User: What chemical problem does this site on ribose-5-phosphate isomerase from Clostridium kluyveri pose for a nanobody?

The target: MKRYFTDKEKVYCKIIDILCEYKGLHKQDLLQILKDRSCKHLYFLLIKKYKCCDLELIQKDFPLLNKNNIKNNIKKAEEKLLLNKHIREMYFEAEEILNKAK

The starting nanobody: QVQLVESGGGLVQAGGSLRLSCAASERLDNLHVMGWFRQAPGKEREFVAAISLSSGSTDYADSVKGRFTISRDNNKNTISLQMNSLKPEDTAVYYCAAIEEVSSFGPGGPLFHWGQGTQVTVSS

Predicted starting complex, target first:
């Protein structure tokens, strides 16, 4: 059976790949994305930027996240984007990678 | 759509001062974080300073700490960047940036709103 992914699903998978590469995570260790604070902030910034905030999409990887969790984490990450050097550097590097992959 | 308009750029001698302003088309209460970036010819856009509009916390690039101060004025719906002890390496186009507060679950609009920029030139 052949599946067709939406453009959004393809971008989401690339976001996960970037996060795994940044932290040296293997794909079986996806839960570590939410345990590492900088990786967590970057995750929420990227899903917002690239319009991947669909609950069903997120819950495939992180089934315990709900709409309020996602909203609150995006808001926290947005503040860190401009107020934390490490987070903004990671974000702009990831944005460059994702924009080229279009 | 949030619109940002920078002003206050110009030509100044090294050691001088300038004050940049950024006016927002929406009330600052509707914005989450604002800041300044700059870009010199042939270089990547770099962070300069930011202020949280919810907490008042600030951050600065190491290259401008102690010389630049970011502030807000809710009455004028602006943020400002006071630039003292200017150096030729501060020469750049300065861009205002804002992150608006997303009101509900969903992707929303763009992450950043950018101004069109104002030129700052520091002569030797």
């Amino acid at each position: 059976m052949k599946r067709y992914f939406t453009d959004k699903e393809k971008v989401y998978c690339k976001i996960i790949d970037i996060l795994c590469e940044y932290k040296g995570l293997h794909k079986q260790d996806l839960l570590q994305i939410l345990k590492d604070r900088s990786c967590k902030h970057l995750y929420f910034l990227l899903i917002k930027k690239y319009k991947c905030c669909d609950l069903e999409l997120i819950q495939k990887d992180f089934p315990l996240l709900n709409k309020n969790n996602i909203k609150n984490n995006i808001k926290k990450a947005e503040e860190k984007l401009l107020l934390n050097k490490h987070i903004r550097e990671m974000y702009f590097e990831a944005e460059e990678i994702l924009n080229k992959a279009k | 759509q949030v619109q940002l308009v920078e002003s206050g750029g110009g030509l100044v001698q090294a050691g001088g001062s300038l004050r940049l302003s950024c006016a927002a088309s929406e009330r600052l209460d509707n914005l989450h974080v604002m800041g300044w970036f700059r870009q010199a010819p042939g270089k990547e856009r770099e962070f300069v300073a930011a202020i949280s509009l919810s907490s008042g916390s600030t951050d600065y690039a190491d290259s401008v700490k102690g010389r630049f101060t970011i502030s807000r004025d809710n009455n004028k719906n602006t943020i400002s960047l006071q630039m003292n002890s200017l150096k030729p390496e501060d020469t750049a186009v300065y861009y205002c940036a804002a992150i608006e507060e997303v009101s509900s679950f969903g992707p929303g609009g763009p992450l950043f709103h950018w101004g069109q920029g104002t030129q700052v030139t520091v002569s030797s």

Model: The site is mostly helical, with leucines and aromatic rings set among lysines and glutamates. A binder has to cover the nonpolar patches while accommodating the charges beside them. All structures and binding effects here are computed, with outcomes judged by a model's interface score rather than measured. Numbering runs sequentially along each chain, not by an antibody scheme. Each variant is compared with the baseline, the best design so far.

User: What does S55V in CDR2 do?

Model: It is predicted to be neutral, so the baseline stays. The binder's Ser55 donates a hydrogen bond to target Glu79, whereas valine has no hydroxyl and keeps no stable contact. That bond appears dispensable.

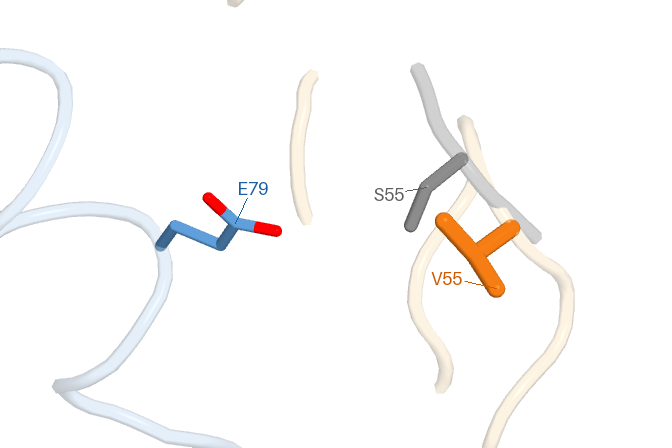
S55V near target Glu79, with the old side chain gray, the new one orange and target residues blue. Dashes in these pictures mark polar contacts in a single prediction; the discussion ignores those that don't recur across predictions.

User: And S52K/S57G, in the same loop?

Model: Predicted affinity falls sharply, and no reliable binding mode emerges. In the baseline, Ser52 hydrogen-bonds to target Glu79 and Ser57 grazes target Leu83. Lysine complements glutamate in charge but may be too long here, and glycine may loosen the loop.

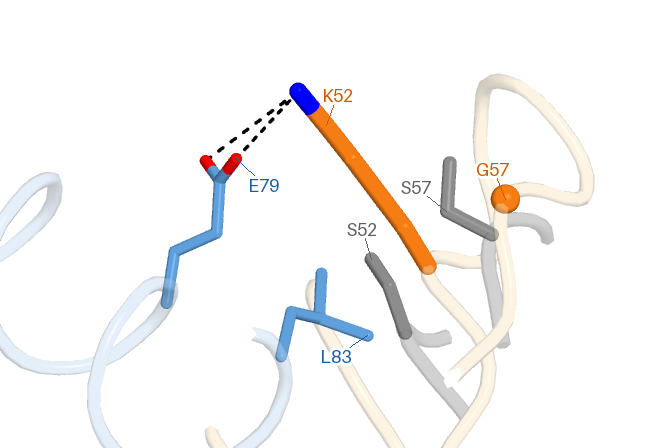
S52K/S57G with target Glu79 and Leu83.

User: What about S52H/T58M?

Model: The modelled interface deteriorates badly, again with no trustworthy placement. The binder's Thr58 only brushes target Leu83. Both variants that enlarge Ser52 fare poorly, suggesting limited room beside target Glu79, though neither isolates that edit.

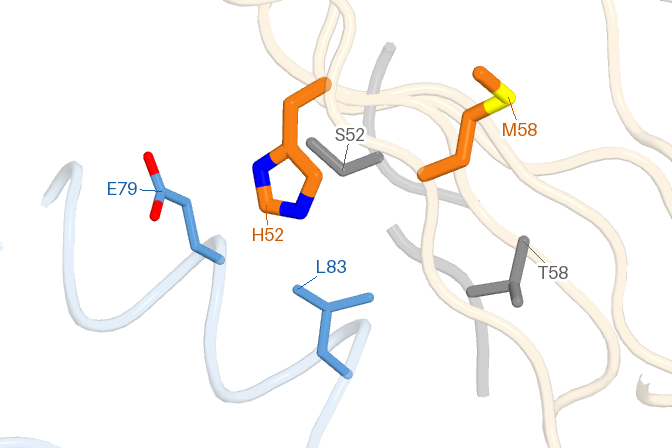
S52H/T58M with target Glu79 and Leu83.

User: How does T58L/D59Q/F105S fare?

Model: Predicted affinity is about unchanged, and the baseline stands. The binder's Leu58 makes no lasting contact, and Gln59 stays against target Leu83 without aspartate's salt bridge to Arg88. In CDR3, Ser105 trades phenylalanine's packing on target Cys53, Asp54, Leu55, Lys67 and Ile70 for a hydrogen bond to Lys48. The binder's Gly108 backbone also bonds to target Lys51, so new polar contacts may offset the losses.

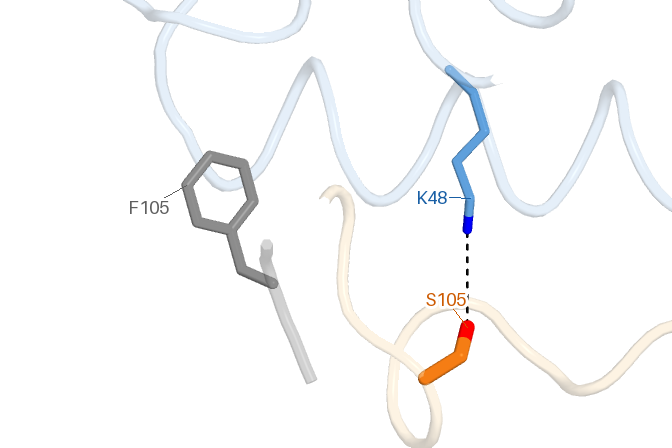
F105S with target Lys48, the old binder overlaid on the new pose.

User: What happens with E101L in CDR3?

Model: Predicted affinity rises, and this becomes the baseline. Glu101 forms a salt bridge with target Lys75, which leucine merely skims. The binder's framework Phe47 gains contact with target Leu82, while its His32 leaves Glu79. These shifts don't clearly explain the gain, but shedding a negative charge near target Glu78 and Glu79 may help.

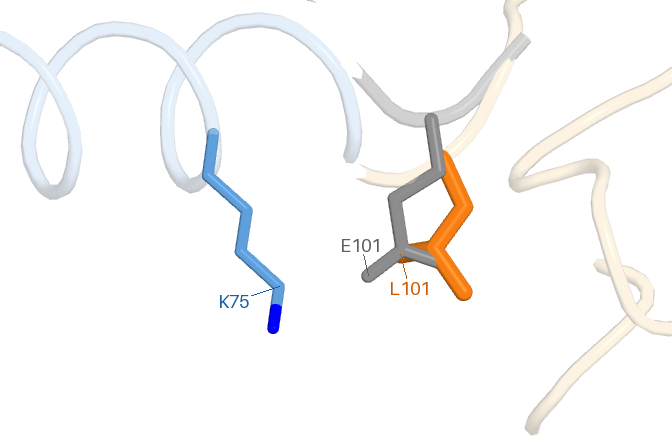
E101L beside target Lys75.

User: And E100K/F105Y/L111P?

Model: It is far inferior by the score, with no dependable pose. In the baseline CDR3, Glu100 hardly meets target Glu78, Phe105 lies against target Lys67, Ile70 and Lys71, and Leu111 nestles among target Leu45, Lys49, Glu78, Leu81 and Tyr91. Proline would shorten that last side chain and constrain the backbone, a plausible cause, though the other edits may contribute.

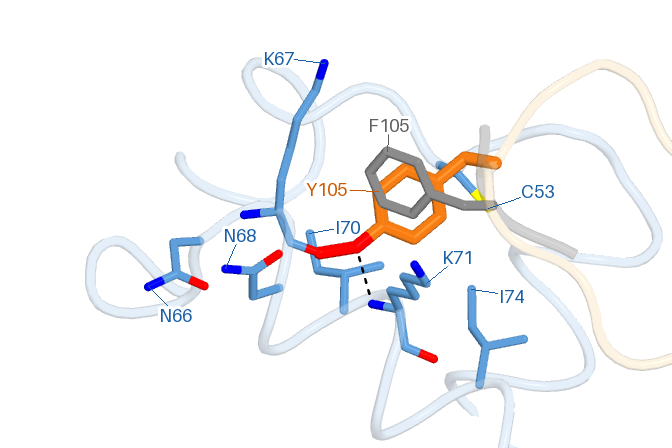
F105Y amid target Cys53, Asn66, Lys67, Asn68, Ile70, Lys71 and Ile74.

User: What does G106S change?

Model: The modelled interface is about as good as before, so the edit is not kept. The binder's Gly106 only grazes target Cys53, and serine finds no steady partner. Its His32 regains target Glu79 without evident benefit.

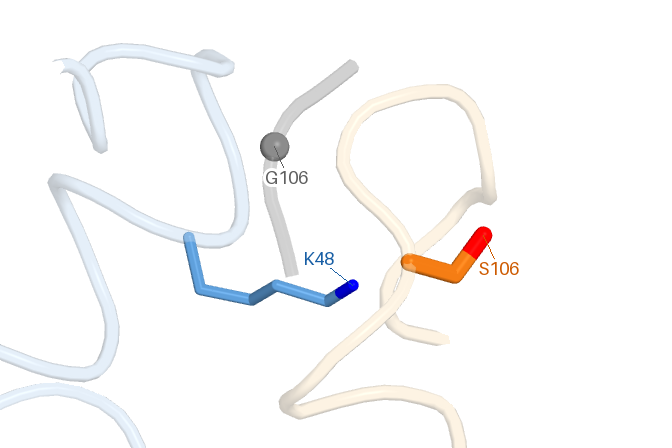
G106S near target Lys48, the old binder overlaid on the new pose.

User: How about V33I/G108N?

Model: Predicted affinity decreases. In CDR1, Ile33 extends valine's contact with target Leu82 to Glu79 and Leu83, while the binder's Asn108, like glycine, scarcely reaches target Lys51. The contacts don't explain the decline, and broader contact is no guarantee of a better fit.

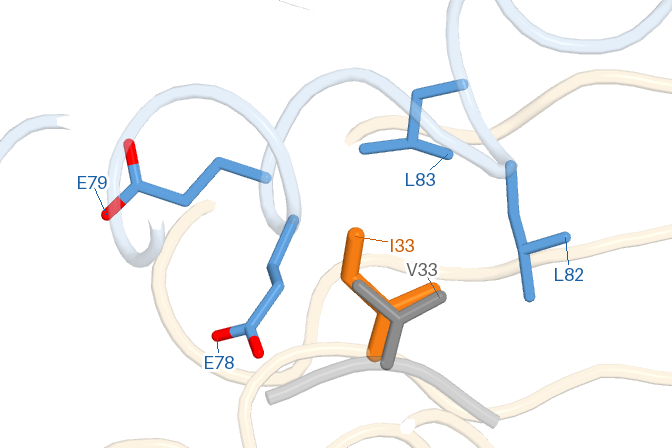
V33I with target Glu78, Glu79, Leu82 and Leu83.

User: And S104F?

Model: This edit is predicted to be deleterious. The binder's Ser104 hydrogen-bonds to target Glu78, whereas phenylalanine settles against target Cys53, Ile70 and Ile74. The neighbouring Phe105 loses target Ile70, and the binder's Leu111 and Phe47 also shed contacts. The new ring seems to compete with existing packing.

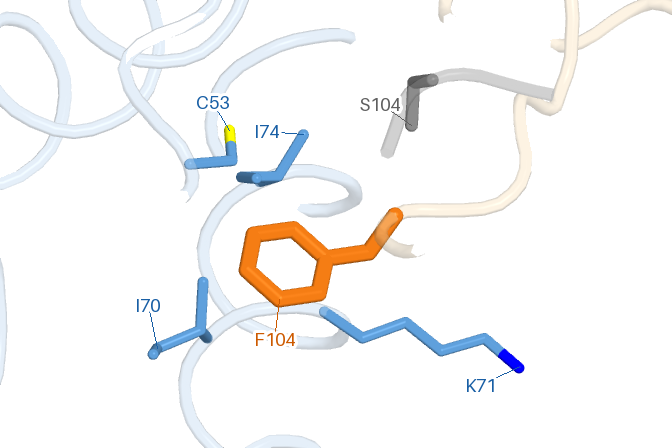
S104F with target Cys53, Ile70, Lys71 and Ile74, the old binder overlaid on the new pose.

User: What comes of V33I/I99H/G108D?

Model: Predicted affinity drops steeply. The binder's Ile33 spreads as before, and its Asp108 barely reaches target Lys51. Ile99 in CDR3 covers target Glu78, Leu81 and Leu82, but histidine leaves both leucines, lying against Lys75 and hydrogen-bonding to Glu78. The binder's Leu111 also loses target Leu45, Leu81 and Tyr91. New hydrogen bonds apparently cannot repay so much lost nonpolar contact.

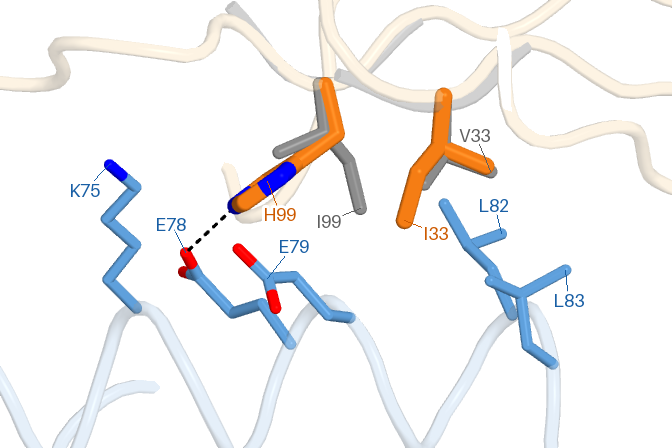
I99H/V33I with target Lys75, Glu78, Glu79, Leu82 and Leu83, the old binder overlaid on the new pose.

User: What about L111W alone?

Model: The modelled interface deteriorates severely, leaving no credible pose. The binder's Leu111 fits among target Leu45, Leu81, Tyr91 and their charged neighbours. Tryptophan is also hydrophobic, so its size and shape are the likely trouble.

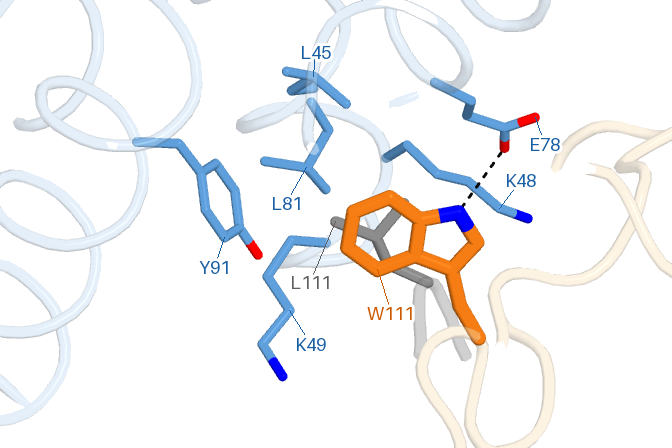
L111W amid target Leu45, Lys48, Lys49, Glu78, Leu81 and Tyr91.

User: And A50V/F112Y?

Model: The pair is predicted to be strongly deleterious, and the binder cannot be placed with confidence. Its Ala50 in CDR2 rests on target Leu82, and its Phe112 in CDR3 on target Leu81, Leu82, Tyr91 and Phe92. Either a branched side chain or an added hydroxyl could crowd this nonpolar patch.

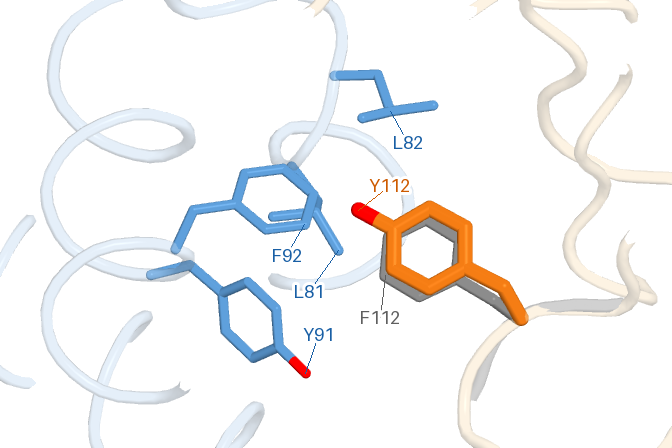
F112Y with target Leu81, Leu82, Tyr91 and Phe92, the variant overlaid on the earlier design's pose.

User: How does P107D/G108T do?

Model: Predicted affinity increases, making this the new baseline. The original CDR3 proline and glycine only brush target Lys51. Now Asp107 forms a salt bridge with target Lys48, and the Thr108 backbone hydrogen-bonds to Lys51. The binder's Val102 also comes against target Lys71, Ile74 and Lys75. An acid suits this lysine-rich edge, though the edits share the credit.

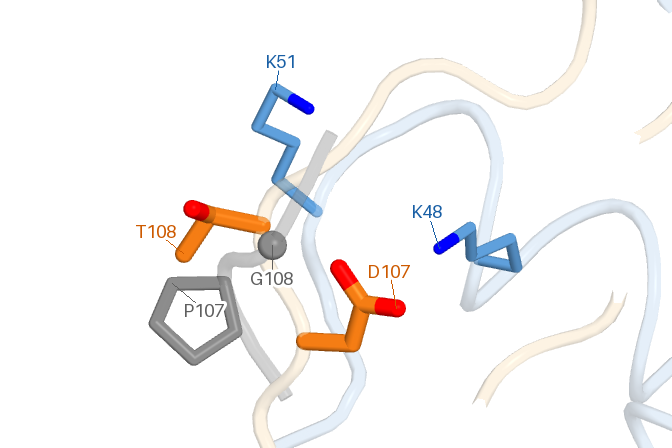
P107D/G108T with target Lys48 and Lys51.

User: What about V102T/S104N/F112V?

Model: It is superior by the score and takes over as the baseline. The binder's Thr102 keeps valine's contact with target Ile74 and its backbone bond to Glu78. It gives up Lys71 and Lys75 but adds hydrogen bonds to Lys48 and Glu78, suiting a hydroxyl that can both accept and donate. The binder's Asn104, like serine, just skims target Lys71. Its Val112 surrenders most of phenylalanine's packing, while framework Trp114 comes onto target Phe92, perhaps compensating. No edit is isolated.

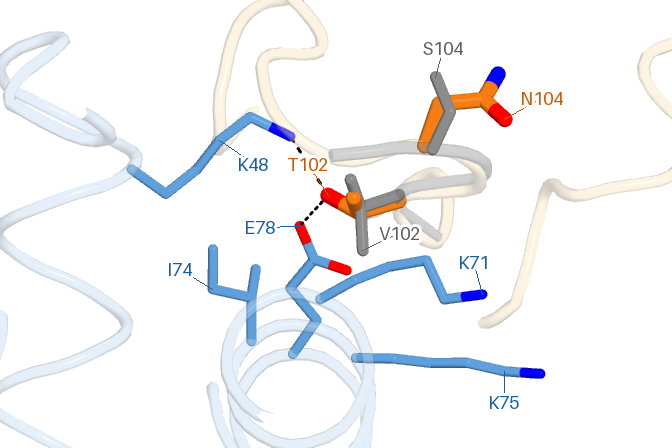
V102T/S104N with target Lys48, Lys71, Ile74, Lys75 and Glu78.

User: And D59S/V112A?

Model: Predicted affinity falls a long way, with no convincing pose. The binder's Asp59 touches target Leu83 and pairs with Arg88, while its Val112 grazes target Leu81. An earlier variant with Gln59 tolerates losing the salt bridge, so lost bulk at either position may matter more than charge.

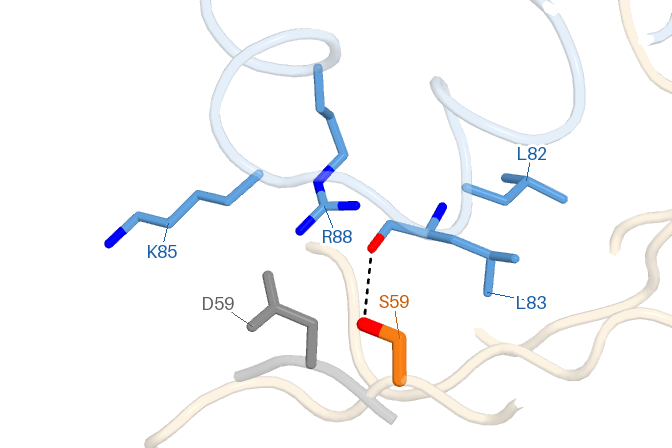
D59S with target Leu82, Leu83, Lys85 and Arg88.

User: What does I51S/F105L do?

Model: It is inferior by the score. The binder's Leu105 keeps target Cys53, Lys67 and Ile70 and adds Lys71, but loses Asp54 and Leu55. The salt bridge from framework Arg45 to target Glu95 also goes. Binder position 51 hardly touches target Leu83 either way. Since a Ser105 variant breaks even, the cost may lie partly with Ile51, which typically supports the nanobody's core.

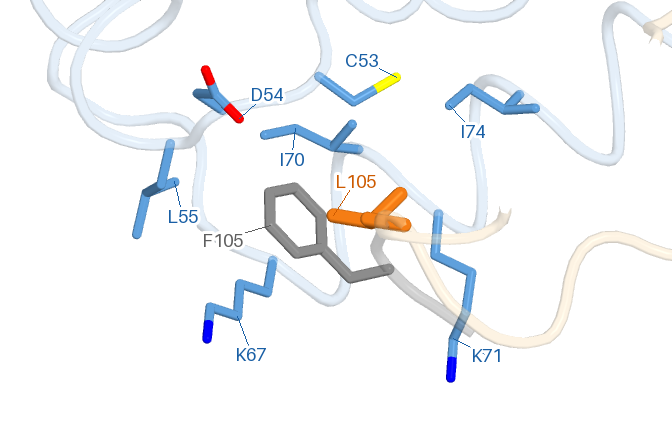
F105L with target Cys53, Asp54, Leu55, Lys67, Ile70, Lys71 and Ile74.

User: How about A50Y/S57I/L111F?

Model: The modelled interface deteriorates greatly, and no reliable pose remains. All these edits add bulk: at Ala50 against target Leu82, at Ser57 near target Leu83, and at Leu111 in the pocket by target Leu81 and Tyr91. Crowding would fit the earlier variants at binder positions 50 and 111, but the cause is unresolved.

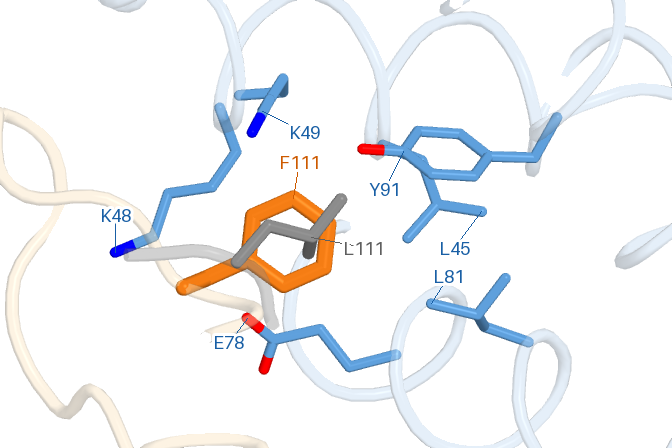
L111F amid target Leu45, Lys48, Lys49, Glu78, Leu81 and Tyr91.

User: And L101I/T102N/S103Y?

Model: Predicted affinity decreases. The baseline's Leu101 now lies along target Lys75, Glu78 and Glu79, contacts that isoleucine fails to hold. The binder's Asn102 loses threonine's hydrogen bonds and only grazes target Lys48, while its Tyr103 adds little near target Lys71 and Lys75. Shape seems to matter even among chemically similar residues.

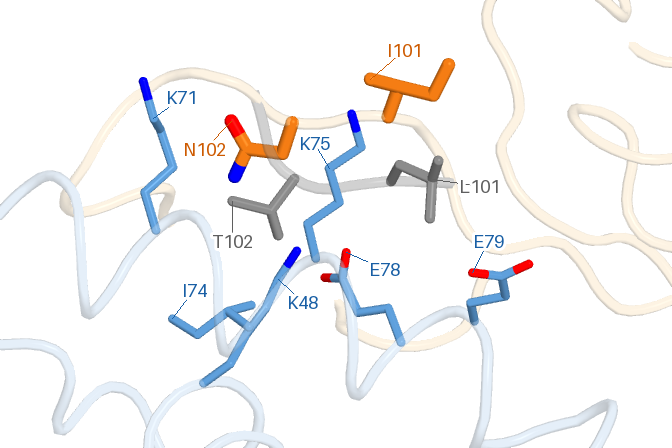
T102N/L101I with target Lys48, Lys71, Ile74, Lys75, Glu78 and Glu79.

User: Which design is best overall?

Model: The one carrying E101L/V102T/S104N/P107D/G108T/F112V, all in CDR3. It is far superior to the start by the score, with a confidently modelled interface.

Its sequence: QVQLVESGGGLVQAGGSLRLSCAASERLDNLHVMGWFRQAPGKEREFVAAISLSSGSTDYADSVKGRFTISRDNNKNTISLQMNSLKPEDTAVYYCAAIELTSNFGDTGPLVHWGQGTQVTVSS

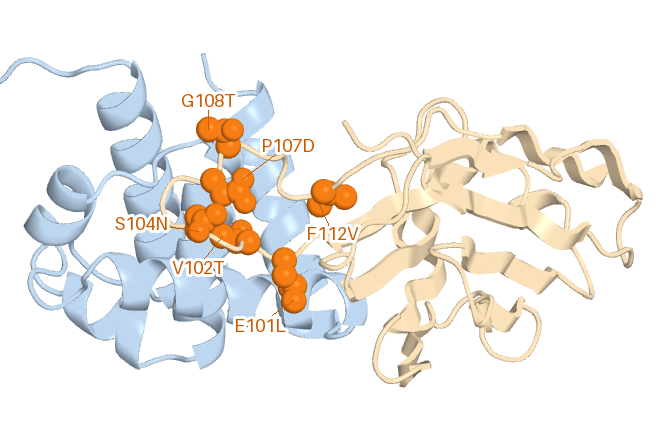
The final complex, with the target pale blue, the binder pale orange and side chains that differ from the start as orange spheres.

User: What does this target want from a binder?

Model: The predictions favor closely fitted nonpolar cover for target Leu81, Leu82, Tyr91 and Phe92. That comes from the binder's Ile99 and Leu111, supported by Val33, a small Ala50 and the framework aromatics Phe37 and Trp114.

Around that patch, they favor leucine over glutamate at binder position 101, and threonine at 102 to link target Lys48 and Glu78. Asp107 with Thr108 helps as a pair, although their early bonds are not prominent in the final model. The binder's Asp59 and Arg45 pair with target Arg88 and Glu95, and its Phe105 covers the patch around target Ile70, though Asp59 and Phe105 can be replaced in some settings.

The predictions disfavor aromatic bulk at binder positions 104 and 111. With less certainty, because those edits come in combinations, they also disfavor enlarging Ala50 or Ser52, making position 99 polar, or shrinking Asp59 and Val112 together.